The target is a bacterial nuclear transport factor 2 family protein.

Target sequence: MTGTARPELERLLAREKIRECIARLARAEDRRCDQRIGLCLWPDACVDLGVFSGSFREYQNWAIAGSKAVTLMQHTLGQTLMTLKTDQAAAETHVTIYLRSRCDGGGQRDLVMGGRYLDKLEQRGDEWRILERTMLHDWHHDLGAAPDWRNGLLGAPLAGDHYVGRTFDDFSEDFFDRFLAEE

Starting minibinder sequence: KFDAKKYLEENGMTKEEGIRENERKIKLYYLFKPKYEKDGMAEYYDKYKENLLEALKALKELE

This is the structural model for those sequences.
């Protein structure tokens, strides 16, 4: 084999890096980790979600300030279609987002929304990150009152380690840290 | 000036949860520091880390 990878292998690697970047951003948003969010976009990136439009740094501030009522968020990513150029890419990713939020009168409600992310990504060095993101909103539903996990899953008790119920202090952080440390 | 009680209330955290969250963010700062430097963001995240240290101190002093 030569010392240079074949062009189709380079494109495959780029596609995997892009897919992982989009997934890491979704997780970072679910965990409310602004440091991890910041590594999924270039510092000069722009974000347009319809209800918000601005720079990457403005988005981080808006998301933290405007989402205090949201107690749980889960992005589920679907298919991603990509068009590659030399050092830029366009991606359309389907997303379903589950939200749990506090109500004014007490209690919590669940909302689900579906949409698509339109991302322009750029390669700088050996990294691919988002440079522009636009969200298209396709549908949403109010799911009503949130179930109370203190009553277990359909009445079946859960051990405390298996119920998260929050965005911070998530067991997945320990899980990956322990795996890496086992070497 | 960091307001520890307001921070905990706004985020739905206990004191111990707030301490652990800020400690984890400080660990992430050191983990990500080389990328912050490569991105030209070192000064911003150095200040961010100083703010985390201030918050951690205030949280630990909370009665």

All structures and outcomes here were computed, with each effect inferred by comparing predicted interfaces, and none was measured.

## Mutant 1

Changing binder Glu10 to Met (helix 1) and Lys35 to Arg (helix 2) was predicted to impair binding severely. Glu10 had formed a salt bridge with target Lys68, which neutral methionine cannot do. Lys35 had lain against target Leu39 and paired with Glu127. The pose shifted, and neither new residue kept a steady contact, although arginine preserved the charge.

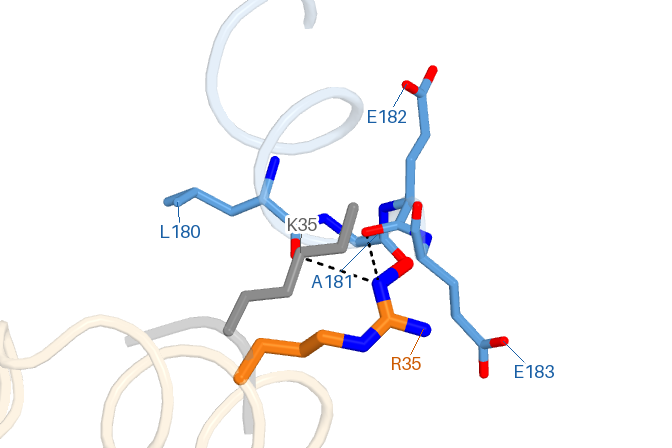
Lys35 to Arg, with the old binder overlaid on the new pose, showing the old side chain in gray, the new in orange and target residues Leu180 to Glu183 in blue. Each close-up shows one of several predicted models, with close polar atoms joined by dashes; the text goes by what most predictions agree on, which may be fewer bonds.

## Mutant 2

With Glu21 to Gly (helix 2) and Tyr45 to Asn (helix 3), the binder scored far below the running best, still the starting design. Both original residues had only grazed the target. Binder Glu17 lost its contact with target Phe168, while other contacts rearranged. Glycine may have loosened the helix.

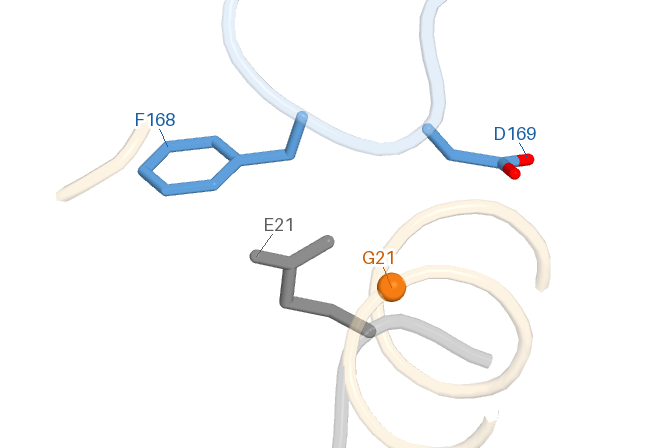
Glu21 to Gly near target Phe168 and Asp169.

## Mutant 3

Lys38 to Tyr (helix 2) with Tyr45 to Leu was predicted to destabilize the complex greatly. Their faint contacts, with target Asp126 and with Gly38 and Gln60 respectively, disappeared. Such small losses did not explain the size of the drop.

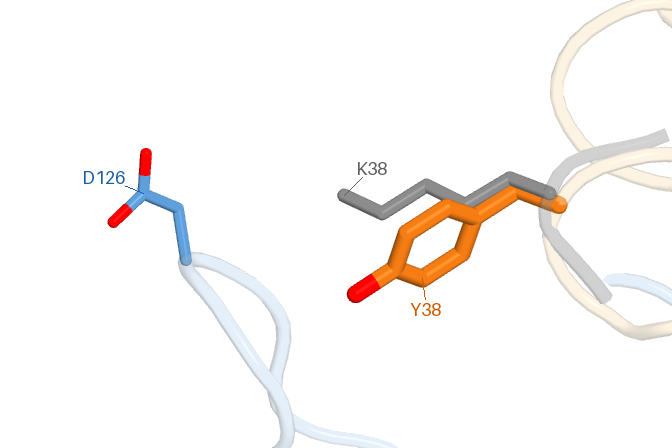
Lys38 to Tyr near target Asp126.

## Mutant 4

Arg20 to Lys and Arg24 to Phe, both in helix 2, were predicted to improve binding and were carried forward. Arg20 had formed a salt bridge with target Asp169, and Arg24 with Glu173 and Asp177. Both new side chains instead rested against target Phe168, with Phe24 also touching Glu173, while binder Met13 lost its Phe168 contact. Covering this aromatic ring may have been worth more than the salt bridges, which compete with water.

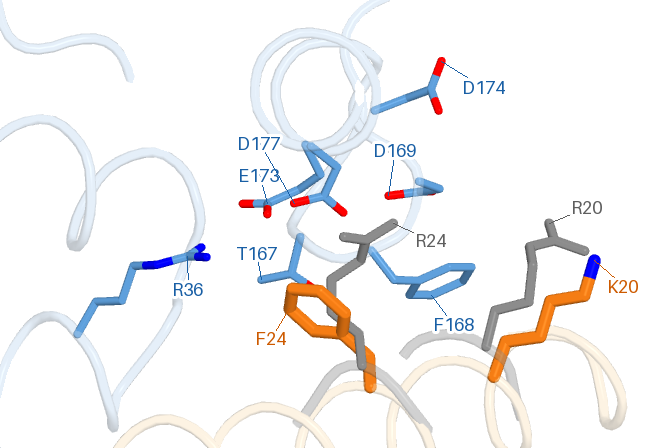
Arg20 to Lys and Arg24 to Phe near target Phe168, Asp169, Glu173 and Asp177.

## Mutant 5

Glu21 to Tyr with Phe24 to Leu scored below the new running best. Tyr21 lay against target Phe168 as glutamate had, but Leu24 lost that ring and kept only Glu173. The smaller side chain probably could not span both.

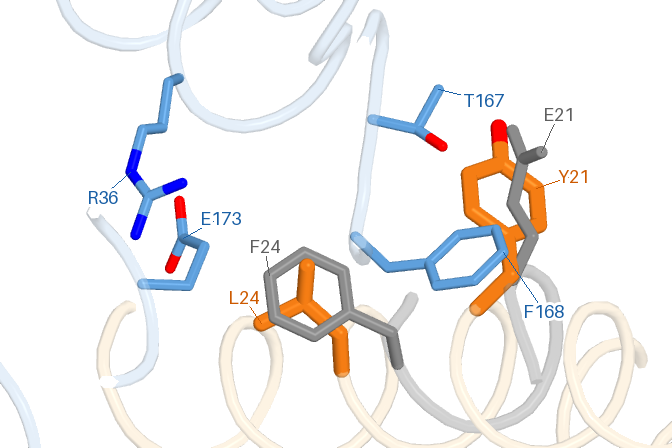
Glu21 to Tyr and Phe24 to Leu near target Phe168 and Glu173.

## Mutant 6

Lys35 to Leu and Tyr44 to Ser (helix 3) were predicted to impair binding sharply. The binder could not be placed reliably. Leucine removed the charge that had paired with target Glu127, and serine removed the ring that had leaned on target Arg57, so either might have contributed.

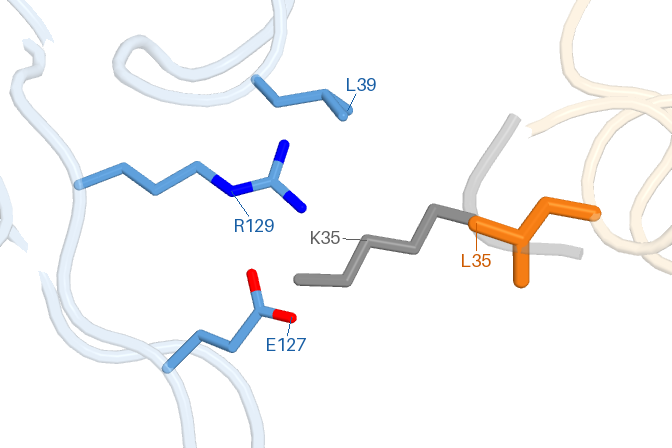
Lys35 to Leu, overlaid on the earlier pose, near target Leu39, Glu127 and Arg129.

## Mutant 7

The binder carrying Lys27 to Asn (helix 2) and Tyr48 to Asn (helix 3) scored far below the running best. Its position was uncertain. Lys27 had formed a salt bridge with target Asp177, and Tyr48 had both covered and hydrogen bonded to target Asp34 and Gln35. Short, neutral asparagine was unlikely to fill either role.

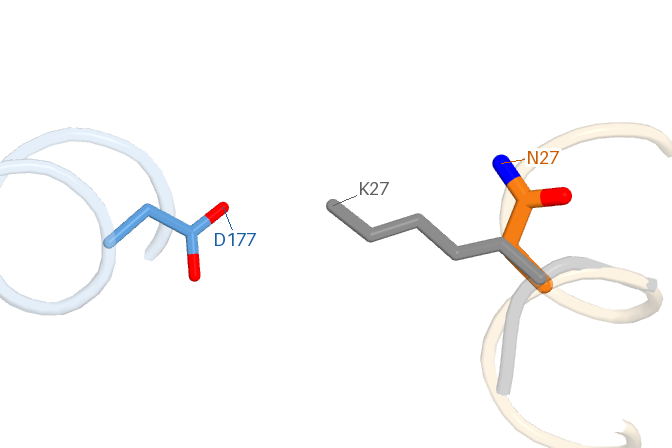
Lys27 to Asn, overlaid on the earlier pose, near target Asp177.

## Mutant 8

Lys25 to Leu with Tyr29 to Asn, both in helix 2, was predicted to destabilize the complex. Leu25 kept the backbone hydrogen bond to target Gln35 and nestled against that residue, while Asn29 turned a faint Gln35 contact into a hydrogen bond. Elsewhere, binder Glu21 gained a salt bridge with target Arg166, but Glu17 left target Phe168 and Lys27 left Asp177. Those losses may have outweighed the gains.

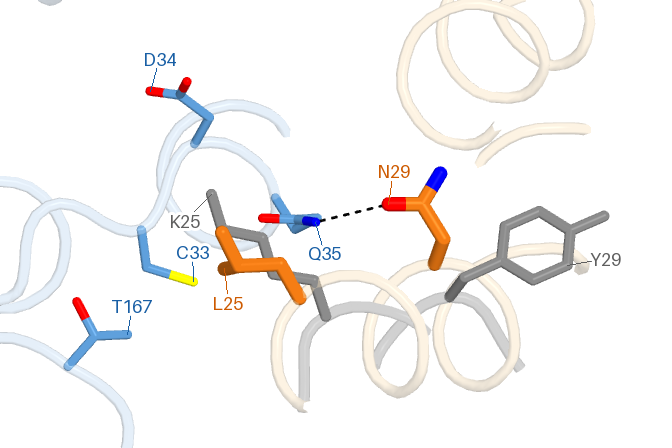
Lys25 to Leu and Tyr29 to Asn near target Asp34 and Gln35.

## Mutant 9

For Leu28 to Val and Phe32 to Tyr, both in helix 2, the prediction was greatly impaired binding. Leu28 had touched target Gln35 and Arg36, but the shorter valine reached only Gln35. Tyr32 stayed against target Arg36 and Leu39, gave up Gln35 and gained a hydrogen bond to Arg36.

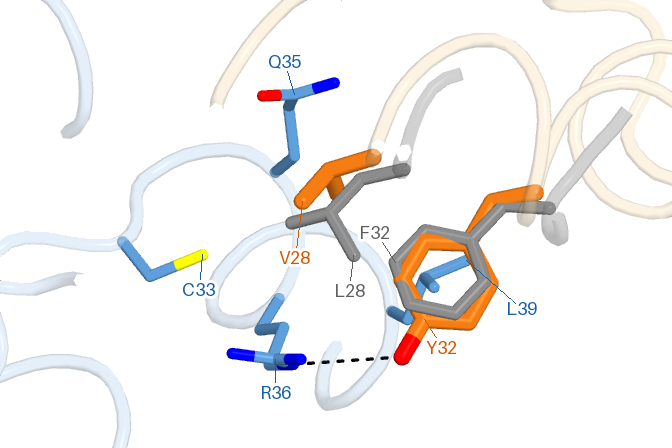
Leu28 to Val and Phe32 to Tyr near target Gln35, Arg36 and Leu39.

## Mutant 10

Lys27 to Thr and Tyr36 to Gln (helix 2) scored far below the running best. No dependable binding arrangement emerged. As in mutant 7, the charge facing target Asp177 was gone, this time along with an aromatic ring that had covered hydrophobic target Leu39.

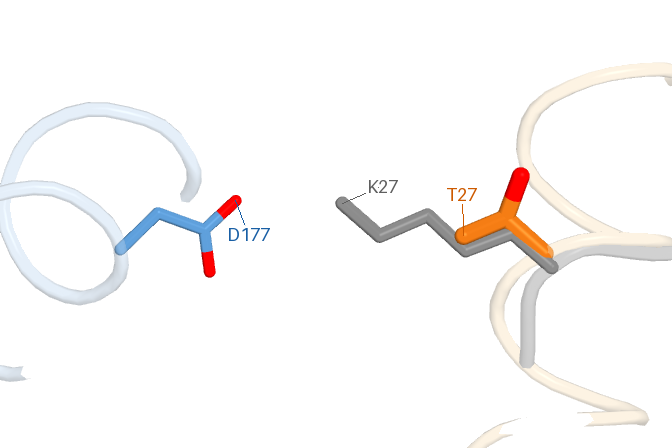
Lys27 to Thr, overlaid on the earlier pose, near target Asp177.

## Mutant 11

Glu21 to Leu with Tyr44 to Ala was predicted to impair binding. Leu21 maintained the contact with target Phe168, whereas Ala44 scarcely reached target Arg57. Losing the broad ring beside that arginine seemed the likelier cause.

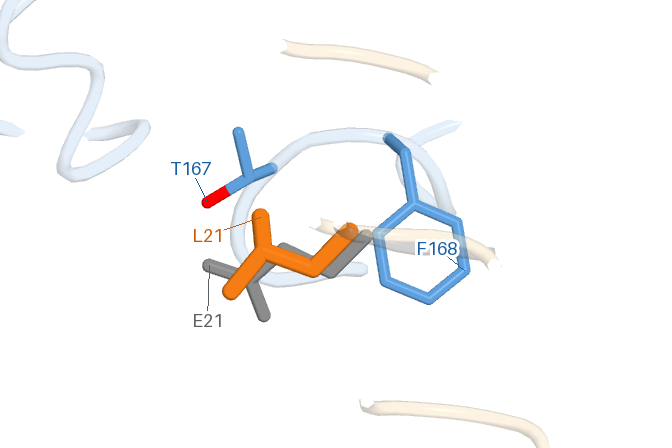
Glu21 to Leu near target Thr167 and Phe168.

## Mutant 12

Asn11 to His (helix 1) with Tyr44 to Phe scored about level with the running best and was not kept. His11 lost asparagine's backbone hydrogen bond to target Arg166, while binder Tyr29 and Tyr36 gained hydrogen bonds to target Gln35. Phe44 still lay against target Arg57, suggesting that the ring mattered more than its hydroxyl.

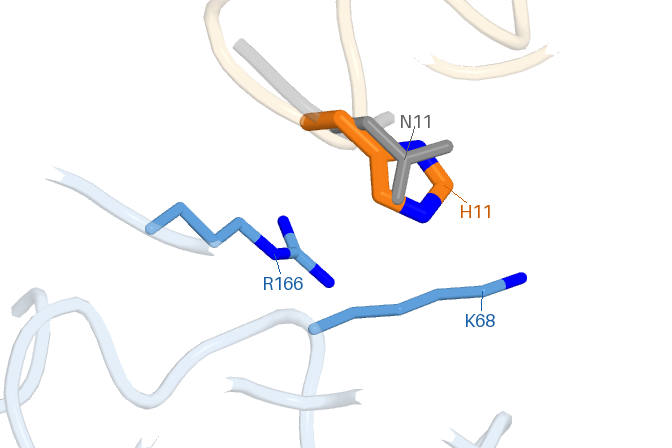
Asn11 to His near target Lys68 and Arg166.

## Mutant 13

Leu28 to Thr and Tyr45 to Ser were predicted to destabilize the complex severely. The binder's placement became unreliable. Threonine offered less reach and less nonpolar surface than leucine for target Gln35 and Arg36. Tyr45 had only brushed target Gly38, but might have supported the binder's fold.

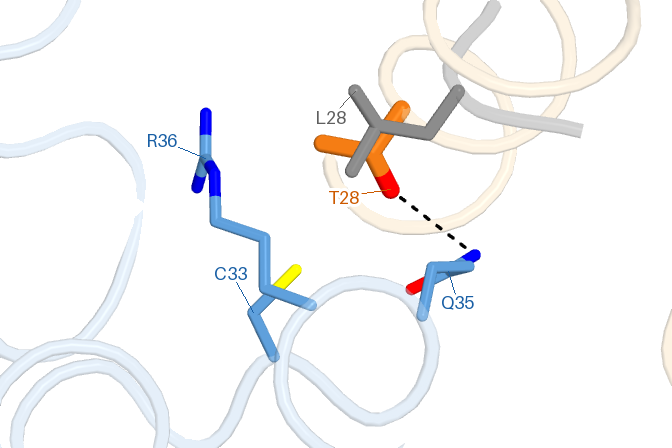
Leu28 to Thr near target Cys33, Gln35 and Arg36.

## Mutant 14

Combining Glu10 to Ala with Lys38 to Tyr put the binder far below the running best. Its location on the target was unresolved. Alanine could not keep the salt bridge to target Lys68, but Tyr38, replacing a lysine near target Asp126, had also appeared in mutant 3, so the cause remained ambiguous.

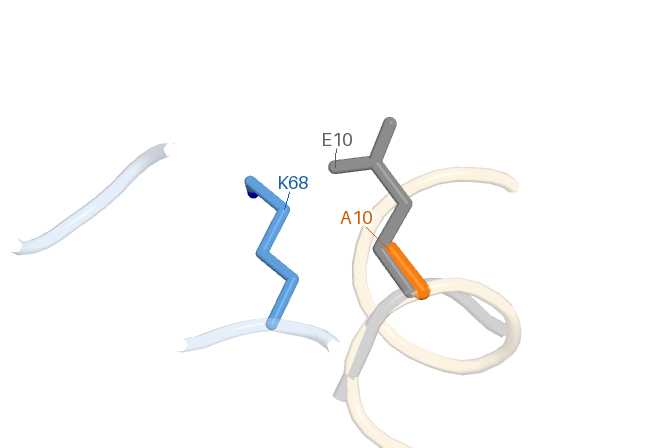
Glu10 to Ala, overlaid on the earlier pose, near target Lys68.

## Mutant 15

Lys20 back to Arg, with Leu28 to Met, was predicted to impair binding greatly. Arg20 kept the contact with target Phe168 but also pressed against target Arg166, where like charges may have repelled. Met28 touched target Cys33 and Gln35 and, like Val28 earlier, lost Arg36.

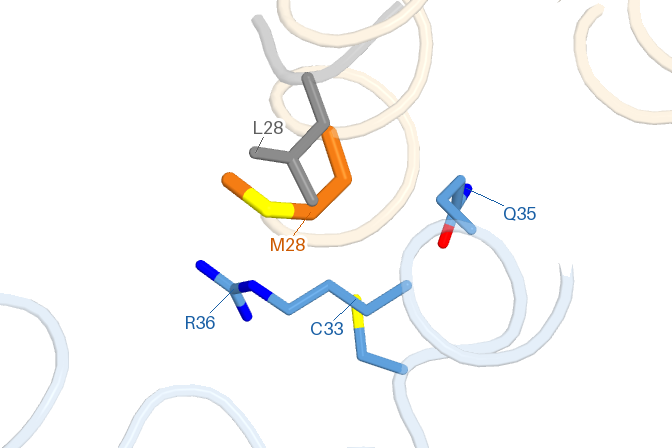
Leu28 to Met near target Cys33, Gln35 and Arg36.

## Mutant 16

Glu17 to Gln (helix 2) with Phe32 to Tyr was predicted to stabilize the complex, and both edits were carried forward. Gln17 stayed against target Phe168 without placing a negative charge beside Asp169. Tyr32 again hydrogen bonded to target Arg36, and binder Tyr36 gained a hydrogen bond to target Gln35. Either edit could have helped. In hindsight, Val28 was the likelier liability in mutant 9.

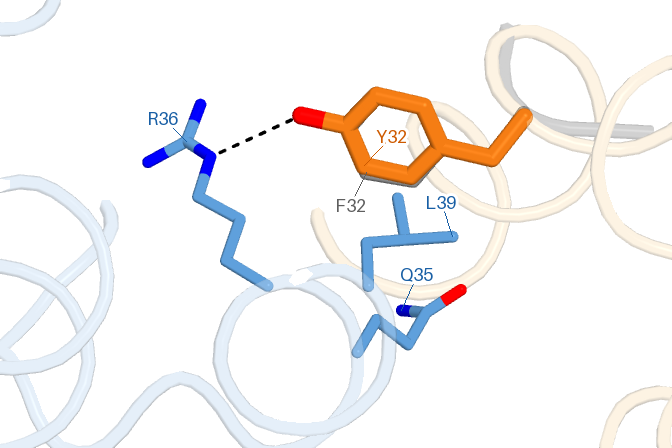
Phe32 to Tyr near target Gln35, Arg36 and Leu39.

## Mutant 17

Leu28 to Ser and Tyr32 to Met scored far below the updated running best. Ser28 only skimmed target Gln35, and Met32 retained just Leu39. Both had let go of target Arg36, which probably cost more than a new salt bridge between binder Lys25 and target Asp34 could repay.

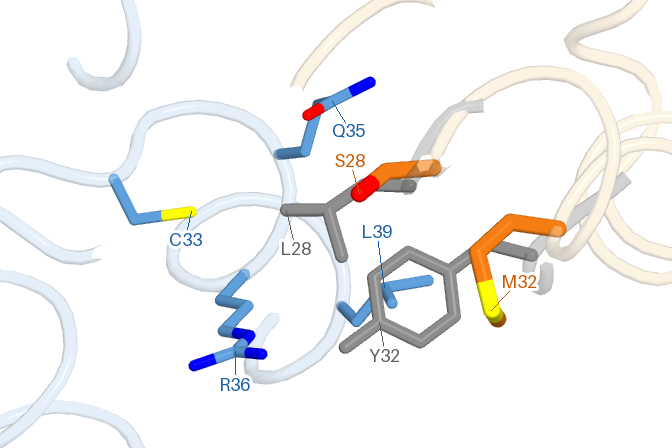
Leu28 to Ser and Tyr32 to Met near target Gln35, Arg36 and Leu39.

## Final design

Mutant 16 was the best overall, carrying Glu17 to Gln, Arg20 to Lys, Arg24 to Phe and Phe32 to Tyr. It scored above the start, with a confidently predicted interface.

Final sequence: KFDAKKYLEENGMTKEQGIKENEFKIKLYYLYKPKYEKDGMAEYYDKYKENLLEALKALKELE

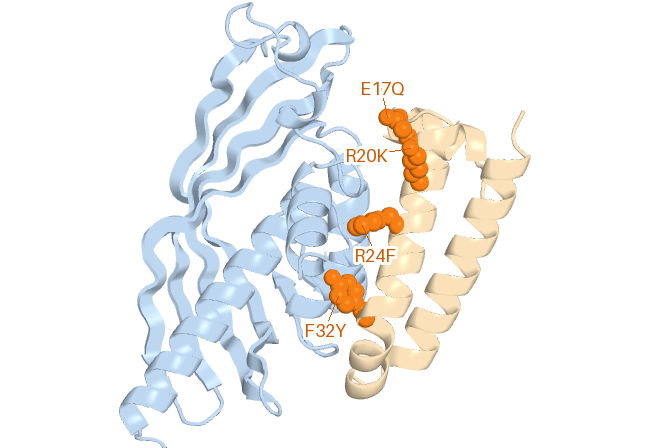
The final complex, with the target pale blue, the binder pale orange and the changed side chains as orange spheres.

## What the target wants

Because edits came in pairs, preferences at single positions remained inferences. The predictions favored an interface carried mainly by binder helix 2. Around target Phe168, they favored aromatic Phe24, flanked by Lys20 and neutral Gln17. Target Arg36 was best served by Leu28 and hydrogen-bonding Tyr32, with Tyr32 and Tyr36 also covering target Leu39.

In helix 3, the predictions favored a ring at position 44 against target Arg57, and Tyr48 against target Asp34 and Gln35. They also favored keeping binder Glu10, Lys27 and Lys35 paired with target Lys68, Asp177 and Glu127, respectively.

The changes to avoid, by these predictions, were replacing Leu28, shrinking the interface aromatics, removing those paired charges and placing like charges beside target Asp169 or Arg166. Even the lightly engaged binder Lys38 and Tyr45 looked best left alone, since every mutant that altered either scored far below the running best.